# Nanobody design against a CAP-Gly domain-containing protein

The target is a CAP-Gly domain-containing protein from Bilateria: MGKYNPEEAARREAEKKREEEEEENAVKKIAVNDRCLVSVPGQPVRKGQVMYVGKTEFKPGWWVGIKYDEPMGKNDGTVAGKQYFSCAPKYGGFVKPIHVEVGDFPEDDDLGLDDEL

The starting nanobody, numbered sequentially along its chain: QVQLVESGGGLVQAGDSLTLSCAASGRTSSIYFVGWFRQHPGKEREFVASIIWGGTIKYYADSVKGRFTISRDDVKNMVYLQMNSLKPEDTAVYYCAALTGGGYLRNPEDYSYWGQGTQVTVSS

Predicted starting complex, target first:
């Protein structure tokens, strides 16, 4: 059992407020149908399309639902029986807005076209 | 198709600061991340820091958090590594590298383009 430290509690509260502001600022830049690059620590960098932005029933805070261009997700847009969007199995995932960069990230051109050249 | 050139290495004393620069040219629109790696004598390259190309997302190795800062200049296509509070164990050849496809940010084998390296030596 640790002792209460008011100076440490104040530092933690300030850090929490900073993180919440960061999340709110990040989510303002993200819209459904945006192309994006997703970089979650410990996972490969992947491209996809934003399919959902909002609150969820499975965890608090803002969440971004992504349809990845390859089957590198965990779901099909449904989590714990609630559908947030629809995609093929393993193409969907949910990530925190701070890991999402929207921008000019088009799908790779038709694989057949690149292979033909 | 991406060329990277490092500069700014040198000999400094423990506690000093140093800024490394990485100039990117060629098909820079294909870059997802630019990363800094370092290679200690007799060891393999290890991840130091990375920054998303065209954005603000950054990652750091635990050993450099709070001491090193990665940044970029979009107009000049430059990525910088500001190294503060340098220690002798930071002595290494530092490389910048470009991730242009899906892959792990911390895995040097996933980076397709590499600079020539710049030596940083920190004397005690």
């Amino acid at each position: 059992m640790g002792k209460y430290n008011p100076e440490e509690a104040a530092r933690r509260e300030a850090e929490k407020k900073r993180e919440e502001e960061e999340e709110e600022n990040a989510v303002k830049k993200i819209a459904v149908n945006d192309r994006c690059l997703v970089s979650v620590p410990g996972q490969p960098v992947r491209k996809g399309q934003v399919m959902y932005v909002g609150k969820t029933e499975f965890k608090p805070g803002w969440w971004v639902g992504i349809k990845y261009d390859e089957p590198m997700g965990k779901n099909d847009g449904t989590v714990a029986g609630k559908q947030y969007f629809s995609c093929a199995p393993k193409y969907g995932g949910f990530v925190k807005p701070i890991h999402v960069e929207v921008g000019d990230f088009p799908e790779d051109d038709d694989l057949g076209l690149d292979d033909e050249l | 198709q991406v060329q990277l050139v490092e500069s700014g290495g040198g000999l400094v004393q423990a506690g000093d600061s140093l800024t490394l620069s990485c100039a990117a040219s060629g098909r820079t629109s294909s870059i997802y991340f630019v990363g800094w790696f370092r290679q200690h004598p007799g060891k393999e390259r290890e991840f130091v820091a990375s920054i998303i190309w065209g954005g603000t997302i950054k990652y750091y190795a635990d050993s450099v958090k709070g001491r090193f800062t990665i940044s970029r200049d979009d107009v000049k296509n430059m990525v910088y590594l500001q190294m503060n509070s340098l220690k002798p164990e930071d002595t290494a050849v530092y490389y910048c590298a470009a991730l242009t496809g899906g892959g792990y940010l911390r895995n040097p084998e996933d980076y397709s383009y590499w600079g020539q390296g710049t030596q940083v030596t920190v004397s005690s």

All structures and binding effects here come from computation, not measurement.

## Step 1: Y104W

Binder Y104 lies in CDR3, with uncertain contacts because the starting design cannot be reliably placed on the target. Would ordering Y104W give a better predicted binder?

Result: No, a worse one. Placement stays uncertain with the larger ring, so no contacts explain the drop.

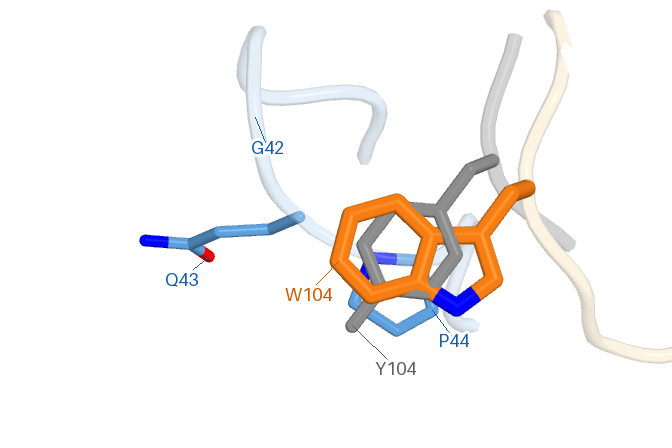
Y104W near target G42, Q43 and P44, with the old side chain gray, the new one orange and target residues blue. These views use one predicted model apiece and draw its polar contacts as dashes; some don't hold up in repeat predictions, and the text doesn't count them.

## Step 2: Y104I

The starting design remains the running best, its Y104 contacts unknown. Is Y104I modelled as tighter, looser or the same?

Result: Tighter. The nanobody now has a well-defined position, with I104 against target P44. A compact, branched hydrocarbon may suit that proline better than a big aromatic ring. Y104I joins the running best.

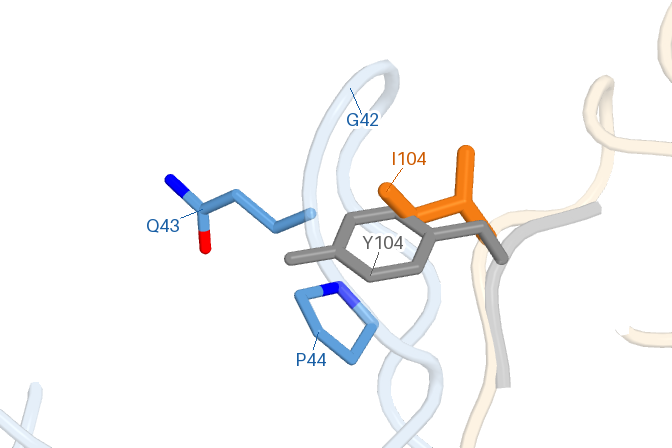
Y104I near target G42, Q43 and P44.

## Step 3: I57R

In CDR2, binder I57 rests against target H99, V100 and E101. How does I57R change predicted binding?

Result: It erodes binding sharply, leaving no dependable model of the complex. Despite the acidic E101 nearby, this spot probably needs a compact nonpolar side chain.

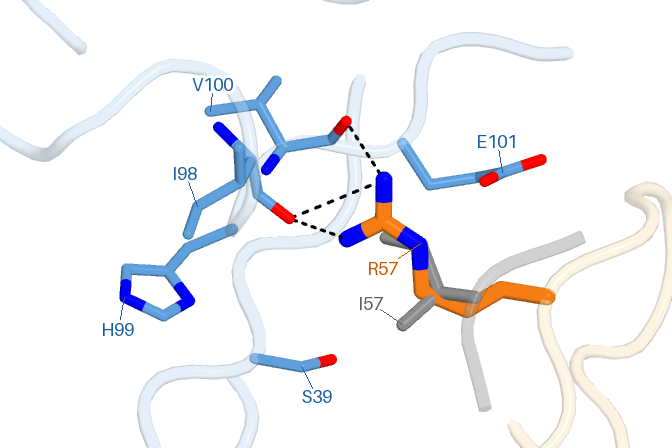
I57R beside target H99, V100 and E101.

## Step 4: G103R

Binder G103, in CDR3, forms a backbone-to-backbone hydrogen bond with target V45. Is G103R expected to make a better binder?

Result: No, a far worse one, with no reliable placement. Glycine's small size and flexibility may be what lets the backbones meet comfortably.

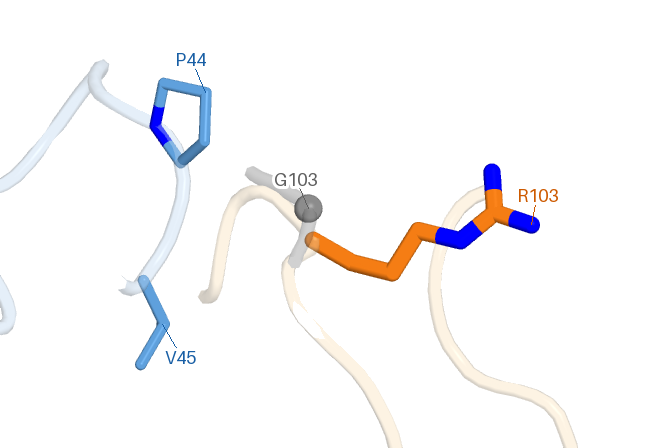
G103R beside target P44 and V45.

## Step 5: Y32R

CDR1's Y32 lies against target L37 and K47. What is the computed verdict on Y32R: tighter, looser or the same?

Result: About the same. R32 reaches both residues but brings positive charge close to K47. Its long side chain may replace enough of the ring's contact to offset that repulsion. Y32 stays.

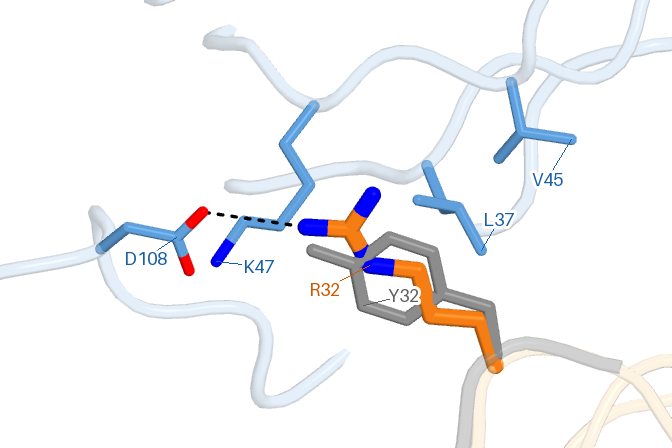
Y32R beside target L37 and K47.

## Step 6: I52V

Binder I52, in CDR2, touches target L37 and E101. What does I52V do to modelled binding?

Result: It boosts binding. V52 keeps E101 and loses L37, while the backbone of binder I57 gains a hydrogen bond to E101. Trimming one carbon may let CDR2 settle closer to that target strand. I52V is carried forward.

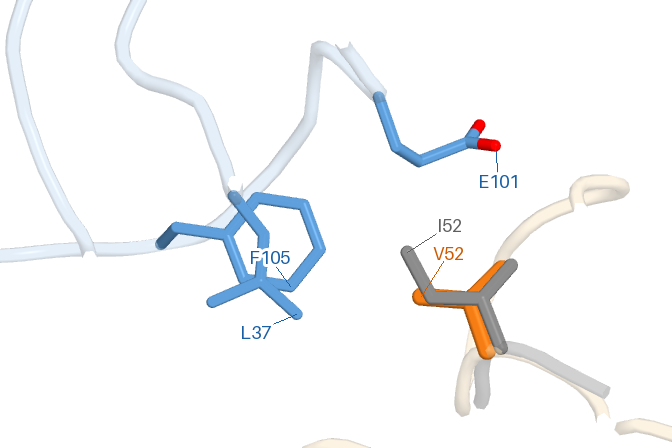
I52V beside target L37, E101 and F105.

## Step 7: Y59T

CDR2's Y59 leans on target S39 and hydrogen-bonds to its backbone and side chain, as well as to target H99. Would Y59T give a better predicted binder?

Result: No, a far worse one, whose position becomes uncertain. Threonine also has a hydroxyl, but is probably too short to deliver it to those partners.

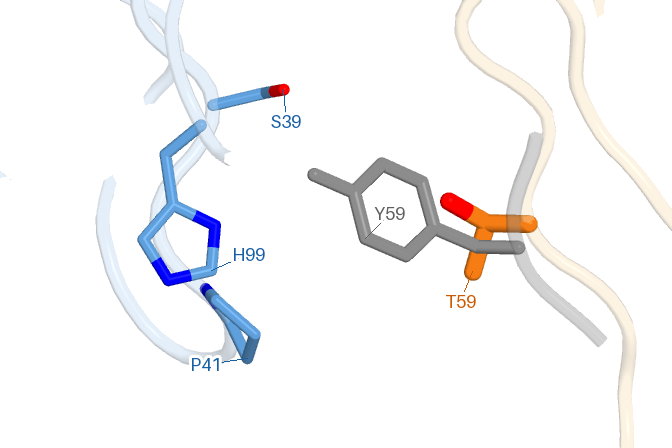
Y59T beside target S39, P41 and H99.

## Step 8: G103L

Binder G103 still pairs its backbone with that of target V45. Is G103L computed to bind tighter, looser or the same?

Result: Looser. The hydrogen bond survives and binder V52 gains contact with target F105, but binder L99 loses V45. With arginine also unfavorable, a side chain here probably disturbs how CDR3 sits.

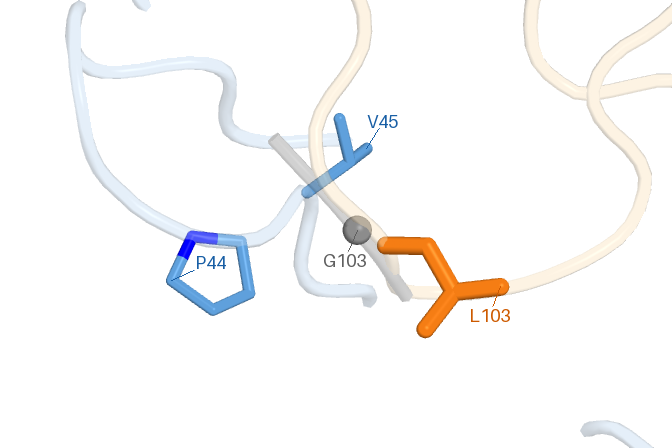
G103L beside target P44 and V45.

## Step 9: I104R

Binder I104 sits against target P44. How does I104R affect expected binding?

Result: It erodes binding. R104 keeps P44 and hydrogen-bonds to the backbone of target G42, but binder F33 loses target L37. The new bond apparently cannot compensate, and isoleucine's compact shape seems to fit better than a long chain or a ring.

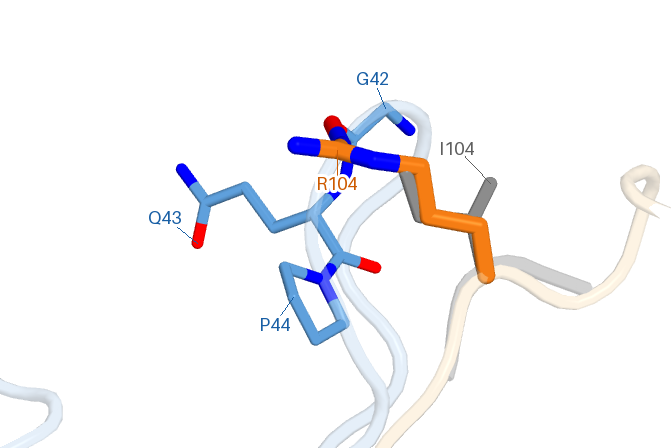
I104R beside target G42, Q43 and P44.

## Step 10: W53E

W53, in CDR2, only grazes target F105. Is W53E predicted to make a better binder?

Result: No, a far worse one. E53 makes fuller contact with target F105, yet the backbones of binder T56 and I57 lose their hydrogen bonds to target E101. Tryptophan may support the loop's shape, or the added negative charge may repel E101.

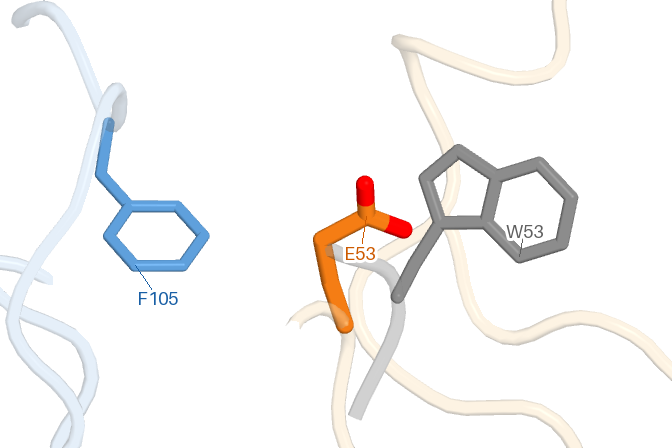
W53E beside target F105.

## Step 11: L105F

In CDR3, binder L105 touches target V45. What is the modelled verdict on L105F: tighter, looser or the same?

Result: Tighter. The ring spans target S39, P41 and V45, likely covering more of this largely nonpolar patch. Binder V52 also picks up target L37 and F105, and binder I104 reaches target G42. L105F joins the running best.

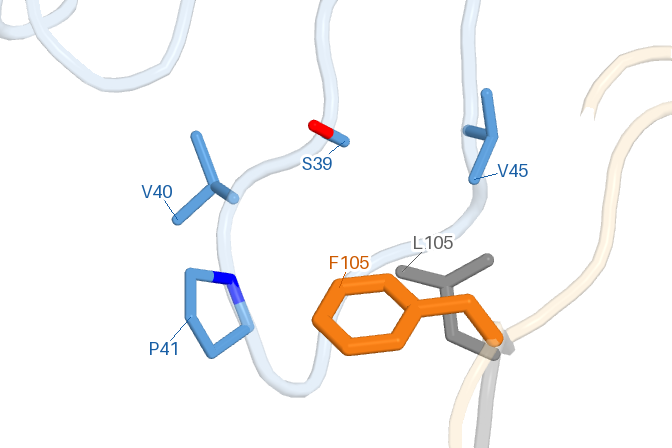
L105F beside target S39, P41 and V45.

## Step 12: I57K

Binder I57 contacts target H99, V100 and E101, with a backbone hydrogen bond to E101. How does I57K change computed binding?

Result: It erodes binding sharply. K57 keeps those contacts and hydrogen-bonds to the backbone of target I98. However, binder V52 loses E101, and binder Y59 loses target P41 and its hydrogen bond to H99. Like arginine, this long, charged side chain seems to unsettle the surrounding interface.

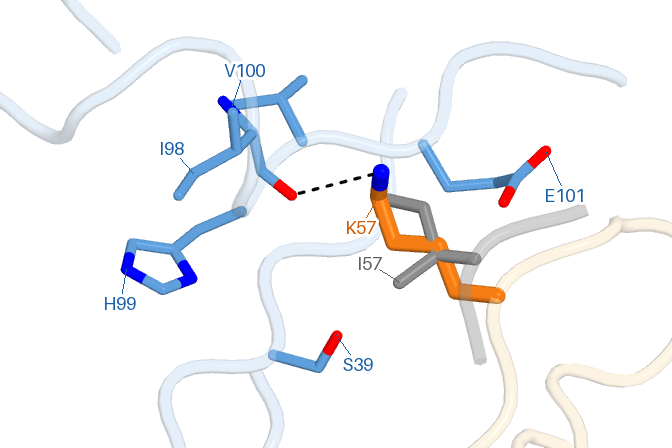
I57K beside target I98, H99, V100 and E101.

## Step 13: F105N

Binder F105 covers target S39, P41 and V45. Would ordering F105N give a better binder, as modelled?

Result: No, a far worse one, with no trustworthy placement. A small polar amide is probably a poor partner for proline and valine.

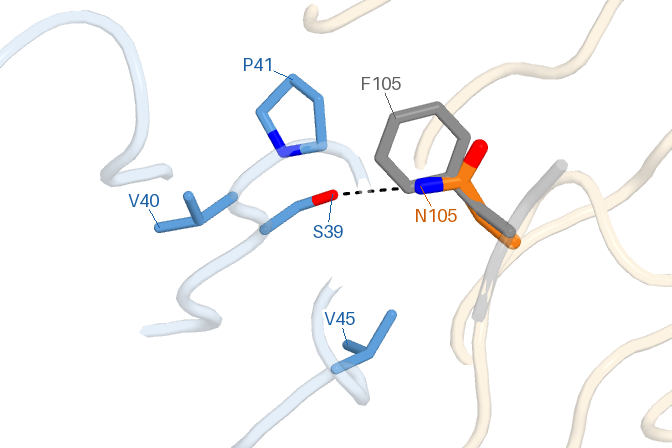
F105N beside target S39, P41 and V45.

## Step 14: L99V

CDR3's L99 rests on target V45. Is L99V predicted to be tighter, looser or the same?

Result: Much looser. V99 has no lasting contact with the target, and binder F105 loses target S39. Valine is still nonpolar, so the likely problem is its shorter reach.

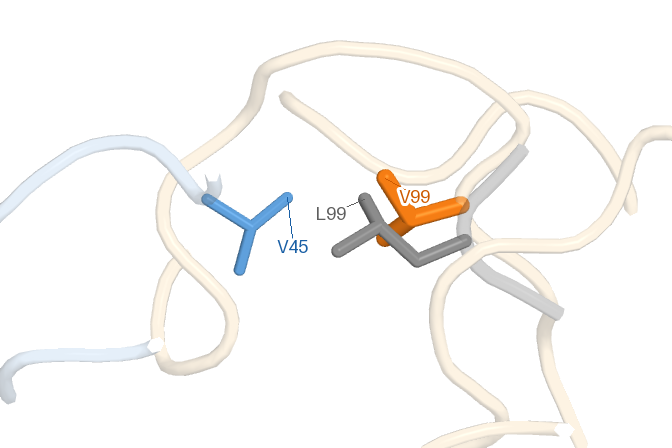
L99V beside target V45.

## Step 15: F33M

Binder F33, in CDR1, touches target L37, S39 and V45. What does F33M do to expected binding?

Result: It boosts binding. M33 keeps S39 and V45 but gives up L37, so contacts alone do not explain the gain. Flexible methionine may fit more easily than a rigid ring. F33M is carried forward.

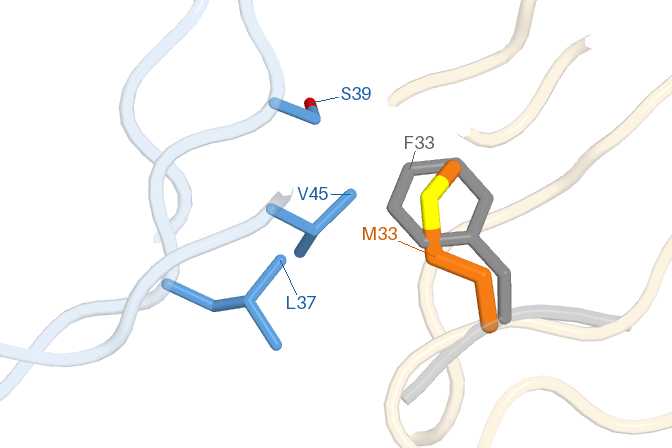
F33M beside target L37, S39 and V45.

## Step 16: F105T

The ring of binder F105 still lies across target S39, P41 and V45. Is F105T computed to make a better binder?

Result: No, a far worse one, and its position cannot be pinned down. Phenylalanine outranks leucine, while threonine and asparagine fall far behind, suggesting that this patch rewards nonpolar bulk.

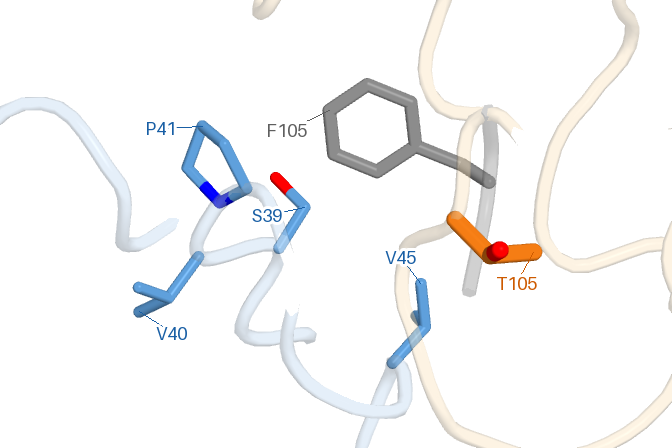
F105T laid onto the earlier design's pose, beside target S39, P41 and V45.

## Step 17: Y32V

In the running best, Y32 now touches target L37, V45, K47 and D108, and hydrogen-bonds to D108. Is Y32V modelled as tighter, looser or the same?

Result: Looser. V32 retains only L37. Since the long arginine was tolerated earlier, reach probably matters more here than an aromatic ring does.

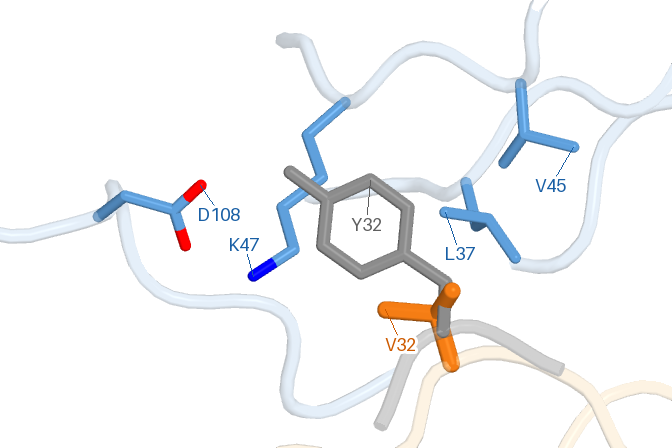
Y32V beside target L37, V45, K47 and D108.

## Step 18: T56Y

Binder T56, in CDR2, hydrogen-bonds to target E101 through its backbone. How does T56Y change predicted binding?

Result: It leaves binding about as is. Y56 makes the same bond and adds no contact, so the side chain probably matters little. T56 stays.

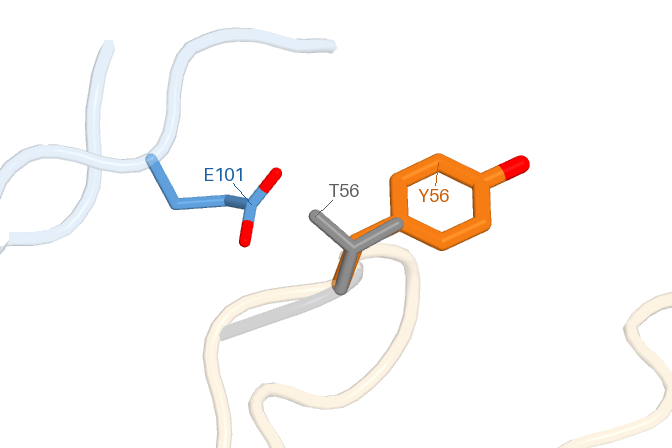
T56Y beside target E101.

## The best design

The best design carries F33M/I52V/Y104I/L105F. It is predicted to bind far better than the start, and its interface is modelled with confidence.

Its sequence is: QVQLVESGGGLVQAGDSLTLSCAASGRTSSIYMVGWFRQHPGKEREFVASIVWGGTIKYYADSVKGRFTISRDDVKNMVYLQMNSLKPEDTAVYYCAALTGGGIFRNPEDYSYWGQGTQVTVSS

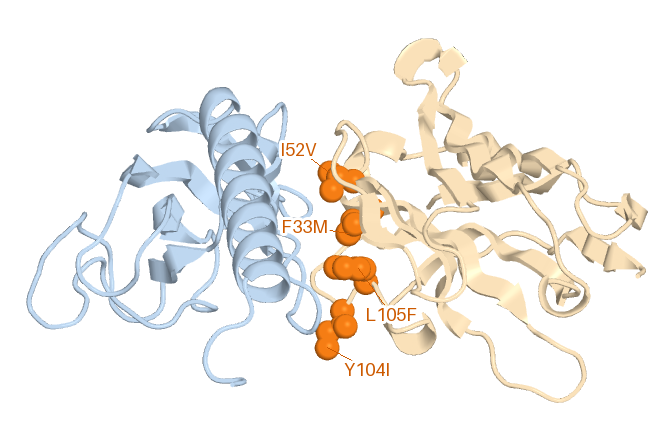
The whole final complex, with the target pale blue, the binder pale orange and side chains that differ from the start as orange spheres.

## What this target wants

The predictions favor well-fitted nonpolar side chains around target S39 to V45. In the binder, that means a broad ring at 105, compact isoleucine at 104 against target P44, leucine's reach at 99 and flexible methionine at 33. Glycine is preferred at 103, where the backbone pairs with target V45.

Around target H99 to E101, they favor valine at binder position 52, isoleucine at 57, and a CDR2 backbone that hydrogen-bonds to E101 from 56 and 57. Binder Y59 supplies a long-reaching hydroxyl for target S39 and H99, and W53 is worth keeping despite its slight contact. Position 32 needs length to reach past target L37 toward K47, while 56 accepts threonine or tyrosine.

The predictions argue against positive charge at binder position 57, glutamate at 53, bulk at 103, large rings or arginine at 104, small polar residues at 105, and shortening 32, 59 or 99. They also caution against judging a replacement by its own contacts: R104 and K57 each add a hydrogen bond, yet their neighbors lose contacts and modelled binding falls.